Sequence changes in a nanobody modelled against an avian prolyl isomerase

The nanobody covers a surface made of strands, their surrounding loops and a short helical segment on a peptidyl-prolyl cis-trans isomerase from perching birds (Passeriformes). Its third complementarity-determining region (CDR3) lies across the strands and reaches the helix, where framework residues also rest, while CDR1 and CDR2 meet neighbouring loops. However plausible, all structures and binding effects described here are computed predictions, not measurements.

Target sequence: MAVLLETTAGDLVIDLYTEERPQACLNFLKLCKVKYYNYCLIHHVQQDFIIQTGDPTGTGHGGESIFRQLYGDQARYFEAEKVPRIRHKKKGTVSMVNNGSDQHGSQFLITTGENLDYLDGVHTVFGEVTEGLDVLNTINETFVDKDFIPYQDIRINHAVILDDPFDDPPALVKSCSSLILIKVCL

Starting binder sequence: QVQLQESGGGLVQAGGSLRLSCAASRSISSFAALNWYRQPPGMQRELVATILSSGDTDYADSVKGRFTISRDRARNTVYLQMNSLKPEDTGVYYCNAYEVSGGIVRLRTYWGQGTQVTVSS

In silico complex, binder last:
């Protein structure tokens, strides 16, 4: 299971732990499918620690889960998946960001350091970078201000789904214009 | 600013017990995780035990069943009960707290100064 992030710094391939993190992976894949991540900034870069993205506002305070689109405002966030425990051991670990209440929206981080033990159980690992570690290193070394905001914007241009095992939500299925053609209108 | 101060270290015979305490200058309810690390002589610091804000705990394999992490929110204190101590448990033990702010992930960790634990054979 993989997603290609086409960034202004180059391409990253993220392999998803769909069996271990079904809710986080469903959320991520469907947000990619509806182009929610298109043109999102990498809004924080902390050298040899993390990069953070997935907020359409670019502030680090925005973003919402796909479940808000499906179920309304009360589902803006979803509960963190804790089992099994997956550790932030290697560079290129991909995690859903904890909103402060042990819940997740759309924001995710990618580690650029190793053995970041204090993130374990706090931010939910759901994947890993399998291609483009050189691109990740380039982003890691970008110049940032005192608040870790890159001086030169780095953006996710597109998030391309390479394989999606989850069924589309019912609202997406009914958007096809071919359903208008004949009998459904009766 | 957060201050963490460990106490309760010392010299103990193999098979003995110690209880470490970590007093915080701020409410420990505000941290997403409270941790104990240790640094054996000449080695890297390693995670020993974690208690998450939910109360969920996790341990290094080398200490499972022997060590117990706990907290007292009223006293702003984190504990490490260490039973059946072995010489390989010798090292400096550090209290650590990790703070999550909403949305933005930052290196907001706080470290104590450490307390020495020596387990003699």
């Amino acid at each position: 299971m993989a997603v290609l992030l086409e960034t202004t710094a180059g391409d990253l391939v993220i392999d998803l732990y769909t069996e271990e993190r079904p809710q986080a992976c469903l959320n991520f894949l469907k947000l990619c499918k509806v182009k929610y991540y298109n043109y999102c900034l990498i809004h924080h870069v902390q050298q040899d620690f993390i990069i953070q993205t997935g907020d359409p506002t670019g502030t680090g305070h925005g973003g919402e889960s796909i479940f808000r689109q499906l179920y309304g405002d009360q589902a803006r966030y979803f509960e963190a998946e804790k089992v099994p425990r997956i550790r932030h051991k290697k560079k290129g670990t991909v995690s859903m960001v904890n909103n402060g209440s042990d819940q997740h929206g759309s924001q995710f981080l990618i580690t650029t350091g190793e053995n970041l033990d204090y993130l374990d159980g706090v931010h939910t690992v759901f994947g890993e970078v399998t291609e483009g570690l050189d691109v990740l290193n380039t982003i890691n070394e970008t110049f940032v201000d005192k608040d870790f905001i890159p001086y030169q914007d780095i953006r996710i241009n597109h998030a391309v789904i390479l394989d999606d095992p989850f069924d589309d939500p019912p609202a997406l299925v009914k958007s096809c214009s071919s359903l208008i053609l004949i009998k459904v209108c009766l | 600013q957060v201050q963490l101060q460990e106490s309760g270290g010392g010299l103990v015979q193999a098979g003995g017990s110690l209880r470490l305490s970590c007093a915080a200058s701020r409410s420990i309810s505000s941290f997403a995780a409270l941790n104990w690390y240790r640094q054996p002589p000449g080695m890297q610091r390693e995670l020993v035990a974690t208690i998450l804000s939910s109360g969920d705990t996790d341990y290094a394999d080398s200490v499972k069943g022997r060590f117990t992490i706990s907290r007292d929110r009223a006293r702003n204190t984190v504990y490490l009960q260490m039973n059946s101590l072995k010489p390989e448990d010798t090292g400096v033990y550090y209290c650590n707290a990790y703070e999550v702010s909403g949305g933005i992930v930052r290196l907001r960790t706080y470290w104590g100064q450490g307390t020495q634990v020596t387990v003699s054979s």

Numbering is sequential along each chain and follows no antibody scheme. Each candidate is built from, and compared with, the parent sequence, meaning the best design so far.

The first candidate combines L52→Y in CDR2 with R106→Y in CDR3, and predicted binding holds about steady. Where L52 rests on target G121, Y52 also reaches target R85 and V122, hydrogen-bonding to R85 and the D120 backbone. Binder R106 only grazes target Q46 and F49, whereas Y106 lies against target F148. The added contacts bring no clear benefit, and neither change is kept.

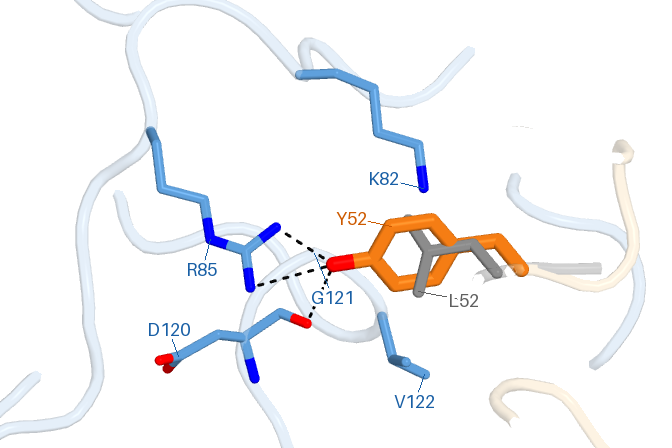
Binder change L52→Y, with the old side chain gray, the new one orange, and target K82, R85, D120, G121 and V122 blue. Only one of the repeated predictions is pictured each time, with dashes for its possible hydrogen bonds; some don't hold up in repeat predictions, and the text doesn't count them.

The CDR3 changes V100→L and L107→W seem to hurt modelled binding. L100 keeps target N98 and adds H123, while W107 keeps target F49 but trades Y118 for I50, L109 and H123. Binder G103 and V105 lose their backbone hydrogen bonds to target Q52, suggesting that the added bulk unseats the loop. The parent sequence stands.

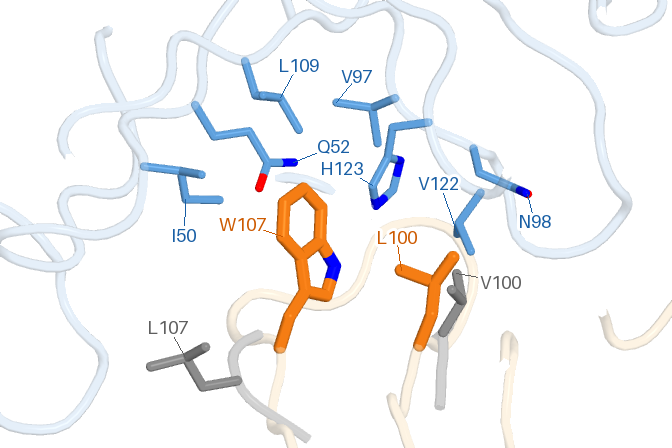
Binder changes V100→L and L107→W with target I50, Q52, N98, L109 and H123.

Against the parent sequence, G103→Y with I104→T in CDR3 is predicted to bind worse. Y103 retains the backbone bond to target Q52 and spreads over H61, Y77, V97, N99 and Q107. The smaller T104, however, largely gives up the isoleucine's hold on target H44, G60 and H61. The binder shifts, losing packing around target D117, G121 and V122. Either change could be responsible, and both are dropped.

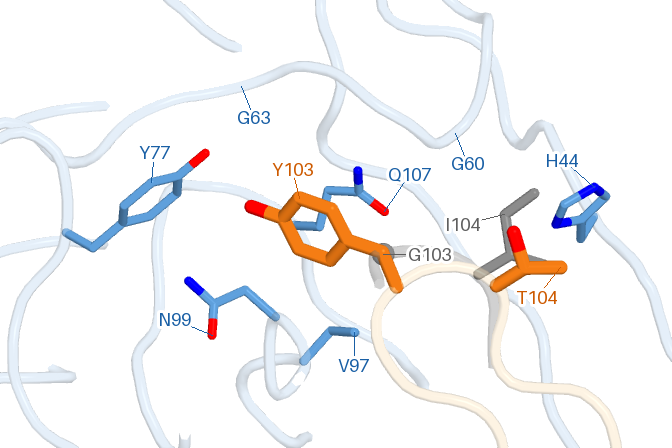
Binder changes G103→Y and I104→T with target H44, G60, Y77, V97, N99 and Q107.

Taken together, Y98→N and T109→W in CDR3 appear to disfavor predicted binding strongly. In the parent sequence, Y98 nestles against target Y118, L119 and V122 and hydrogen-bonds to H123, while T109 leans on target Y118. The candidate cannot be placed reliably, so its contacts are unknown. Losing one ring or accommodating another could explain the result, and neither change is retained.

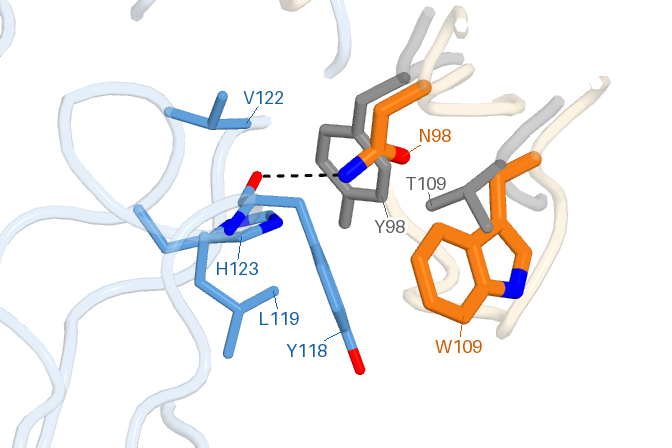
Binder changes Y98→N and T109→W with target Y118, L119, V122 and H123.

Should A32→L in CDR1 and D58→W in CDR2 be made, recognition of the target is expected to continue roughly unaltered. L32 extends the alanine's contact with target V122 to N98 and G100, while binder V100 loses target N98. W58 lies against target R85 and R87 in place of the aspartate's salt bridges, possibly an even trade because aromatic rings pair well with arginine. The parent sequence remains.

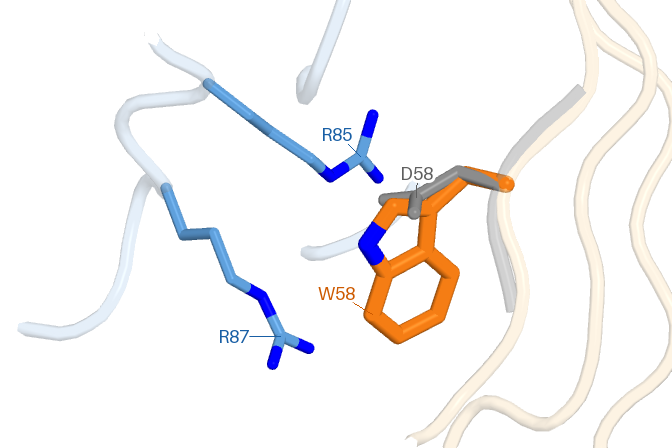
Binder change D58→W with target R85 and R87.

What T109→P in CDR3 does is boost predicted binding. Proline sits on target Y118 as threonine does, but its neighbours rearrange. Binder R108 gains target F49 and a hydrogen bond to the Q47 backbone, and binder Y98 settles against target H123. Binder V105 and L107 release target F49 and Y118, respectively. Proline restricts the backbone and may favor a suitable loop shape. The change enters the parent sequence.

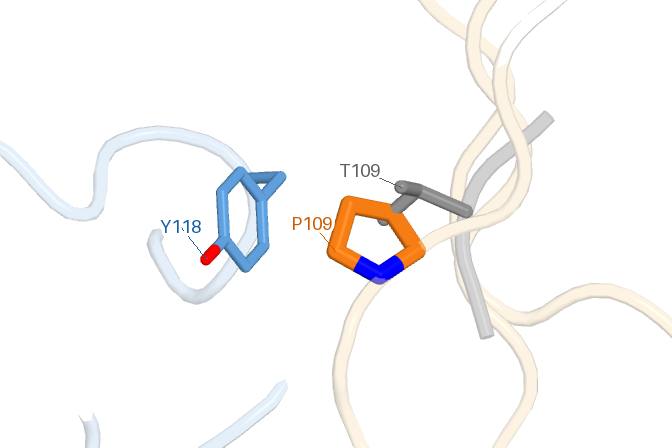
Binder change T109→P with target Y118.

For Y98→R in CDR3, the takeaway is that predicted binding deteriorates sharply. The tyrosine fits against target Y118, L119, V122 and H123, whereas the arginine candidate has no dependable bound arrangement. A flexible, charged chain is probably a poor substitute for a ring on this largely nonpolar patch. Tyrosine stays.

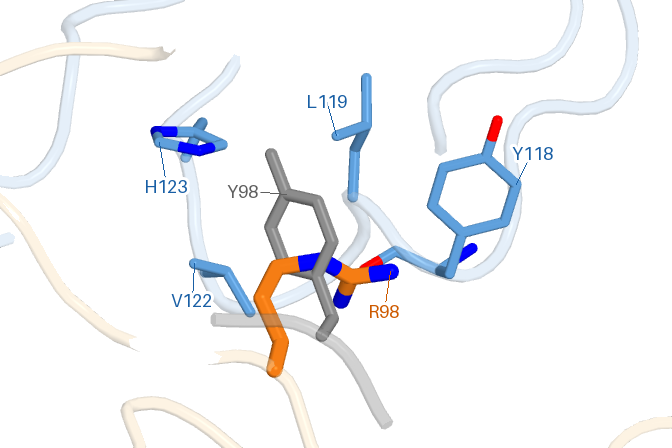
Binder change Y98→R with target Y118, L119, V122 and H123.

Pairing A32→L in CDR1 with G102→S in CDR3 seems to hurt computed binding badly. L32 again reaches target N98, G100 and V122. G102 skims target G60, H61 and N99, but S102 finds no lasting partner, and binder D58 and V100 lose packing on target R85 and N98, respectively. The earlier neutral candidate containing L32 casts suspicion on serine, although the backgrounds differ. Both changes are discarded.

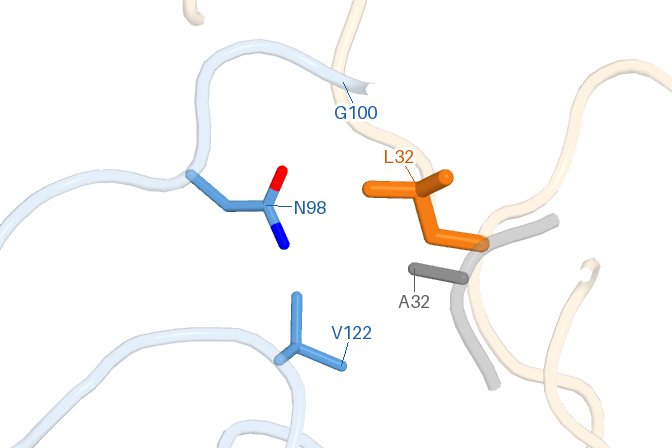
Binder change A32→L with target N98, G100 and V122.

Relative to the parent sequence, R108→V in CDR3 gives worse predicted binding. Arginine lies along target F49 and hydrogen-bonds to the Q47 backbone, while valine makes no persistent contact. Its short side chain cannot donate a hydrogen bond, which plausibly contributes to the decline. Arginine is retained.

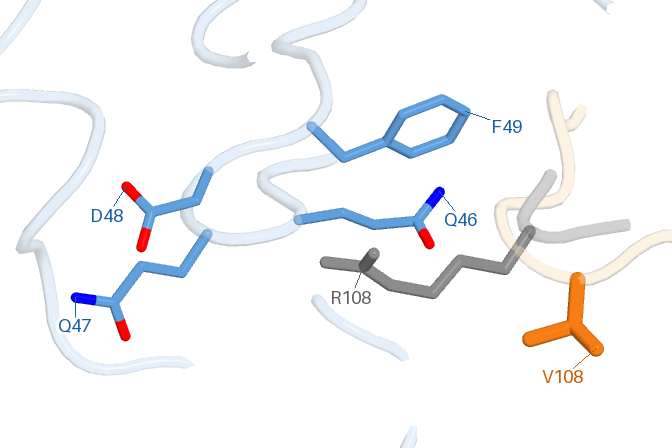
Binder change R108→V with target Q46, Q47, D48 and F49.

As a pair, A33→S in CDR1 and D58→N in CDR2 appear to favor modelled binding. A33 has only glancing contact with target Y118 and V122, whereas S33 hydrogen-bonds to the Y118 backbone. N58 forfeits the salt bridges and merely brushes target R85. Binder N96 gains target Y118, binder Y98 gains target F49, and the binder L107 backbone bonds to target Q46, while binder R108 leaves target Q47 and F49. Neither change can be credited alone, and both are carried forward.

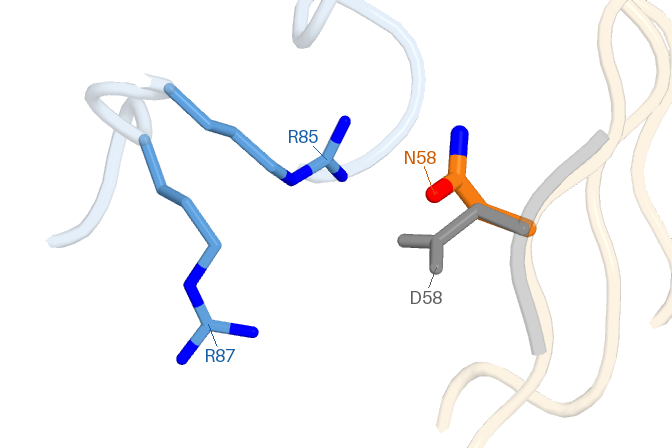
Binder change D58→N with target R85 and R87.

If N35→L in CDR1 and P109→W in CDR3 are made, recognition is predicted to deteriorate greatly. Both positions still touch target Y118, but position 109 loses target F49. Binder N96 and W111 also come off target Y118, and binder L107 off target H123. Crowding around the helix or loss of proline's constraint may be responsible. The parent sequence is unchanged.

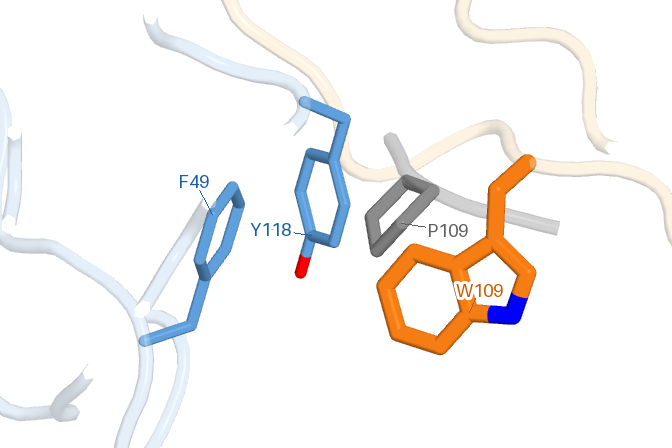
Binder change P109→W with target F49 and Y118.

The effect of L52→I in CDR2 is to reduce predicted binding. Leucine rests against target G121, whereas isoleucine only skirts target K82, D120, G121 and V122. The two are equal in size, so branching closer to the backbone probably fits this loop less well. Leucine stays.

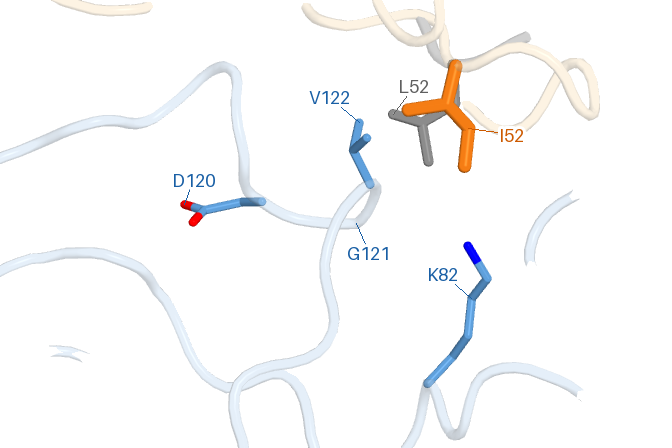
Binder change L52→I with target K82, D120, G121 and V122.

With Y98→N and L107→I in CDR3, computed binding deteriorates severely. N98 keeps only target Y118, giving up F49, L119, V122 and H123. I107 preserves the backbone bond to target Q46 and contact with I50, but exchanges Q52 and H123 for F49. Binder S33 also loses its hydrogen bond. Earlier results point toward the missing tyrosine, though isoleucine may contribute. Neither change is adopted.

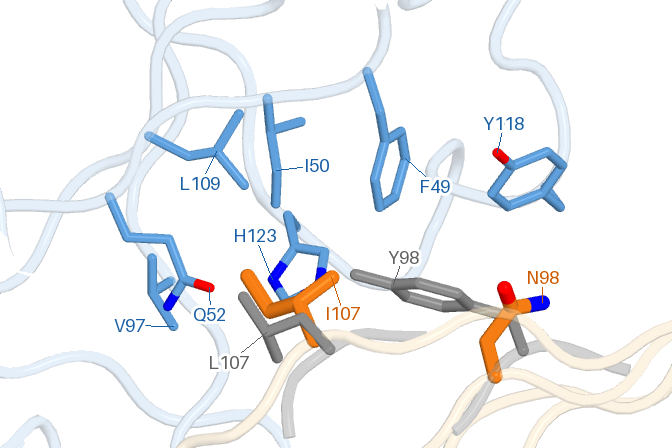
Binder changes Y98→N and L107→I with target F49, I50, Q52, Y118 and H123.

The combination of A32→T in CDR1 and L107→E in CDR3 seems to hurt predicted binding greatly. T32 meets target V122 as alanine does. The binder shifts, and E107 leaves target Q46, I50, Q52 and H123 to lie on F49, with its backbone bonded to target Y118. A carboxylate may be unwelcome near target F49 and acidic D48, but its effect is not isolated. The candidate is set aside.

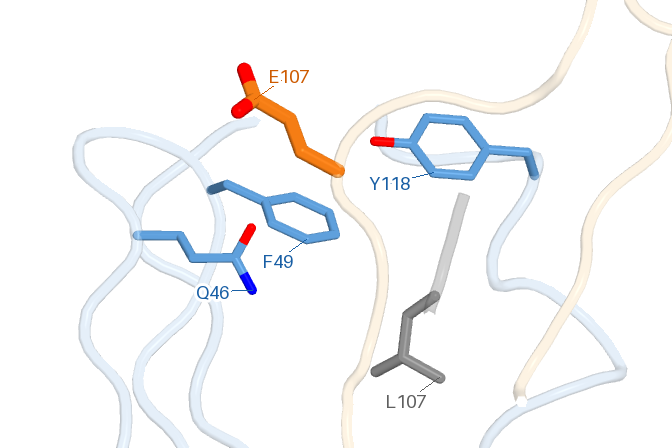
Binder change L107→E with target Q46, F49 and Y118, the old binder overlaid on the new pose.

Compared with the parent sequence, G102→P with L107→R in CDR3 is predicted to bind better. P102 loses glycine's backbone hydrogen bond to target H61. The binder shifts, and R107, like the glutamate, trades leucine's contacts for target F49 and a backbone bond to Y118. It also hydrogen-bonds to the target Q47 backbone, which may help explain the difference. Binder L52, N58 and V100 gain target K82, R85 and N98, respectively, while binder S33 loses its bond. Both changes are kept, with their separate contributions unresolved.

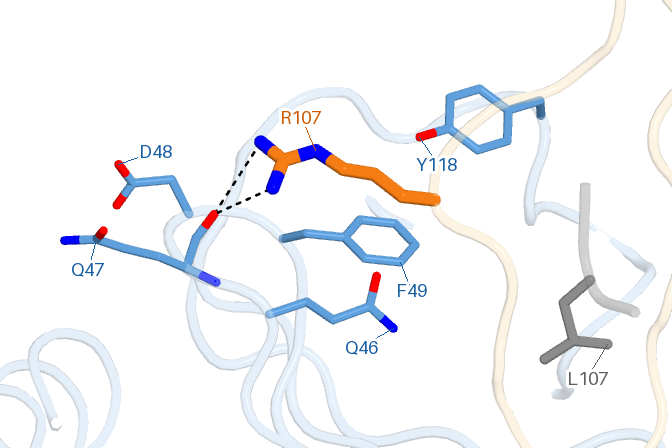
Binder change L107→R with target Q46, Q47, D48, F49 and Y118, the old binder overlaid on the new pose.

Taken on its own, Y98→T in CDR3 appears to disfavor modelled binding strongly. Tyrosine covers target Y118, L119 and V122, while threonine, presumably too short, holds no stable contact. The binder moves, separating its A32 from target V122 and its framework Y37 from target D117. New contacts, including a salt bridge from binder D56 to target R85, evidently do not compensate. The change is rejected.

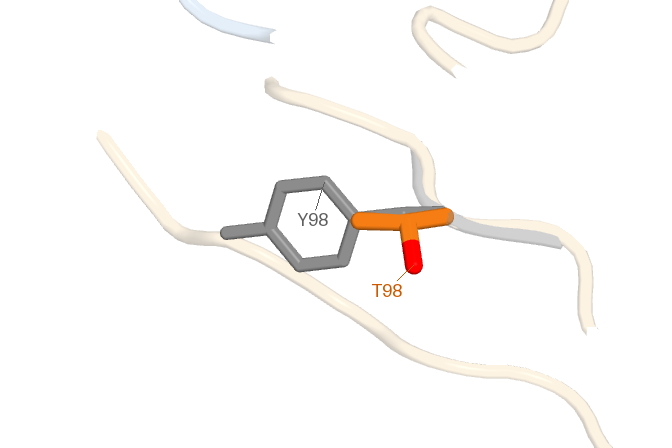
Binder change Y98→T, with the old binder overlaid on the new pose.

The best design overall carries A33→S, D58→N, G102→P, L107→R and T109→P. It is predicted to bind far better than the starting sequence, and its interface is modelled with confidence.

Final binder sequence: QVQLQESGGGLVQAGGSLRLSCAASRSISSFASLNWYRQPPGMQRELVATILSSGDTNYADSVKGRFTISRDRARNTVYLQMNSLKPEDTGVYYCNAYEVSPGIVRRRPYWGQGTQVTVSS

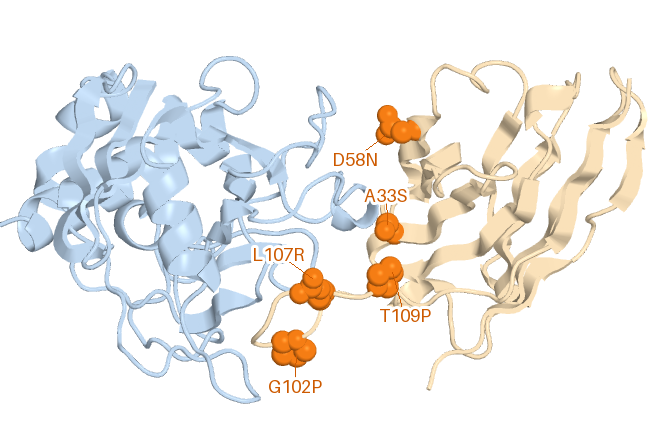
The whole final complex, with the target pale blue, the binder pale orange and side chains that differ from the start as orange spheres.

The predictions most clearly favor tyrosine at binder position 98, against target Y118, L119 and V122. Every candidate replacing it, whether with asparagine, arginine or threonine, fares far worse. Further along CDR3, the favored design has nonpolar I104 on target H44 and F148. Binder V105, never varied, sits among target F49, I50, V97, L109 and H123, with its backbone bonded to target Q46 and Q52. Proline is preferred at binder position 109, arginine over valine at 108, and arginine at 107 when accompanied by proline at 102.

Outside CDR3, the models favor leucine over isoleucine at binder position 52, beside target G121, and retain framework Y37 and L47 against target D117. Binder S33 and N58 help as a pair, so the starting salt bridges appear dispensable. The predictions discourage tryptophan at binder position 107 or 109, glutamate at 107, serine at 102, and Y103 with T104, although these are seen only in paired changes. Overall, they favor a well-fitted CDR3 spanning the target's strands and helix over simply adding larger side chains.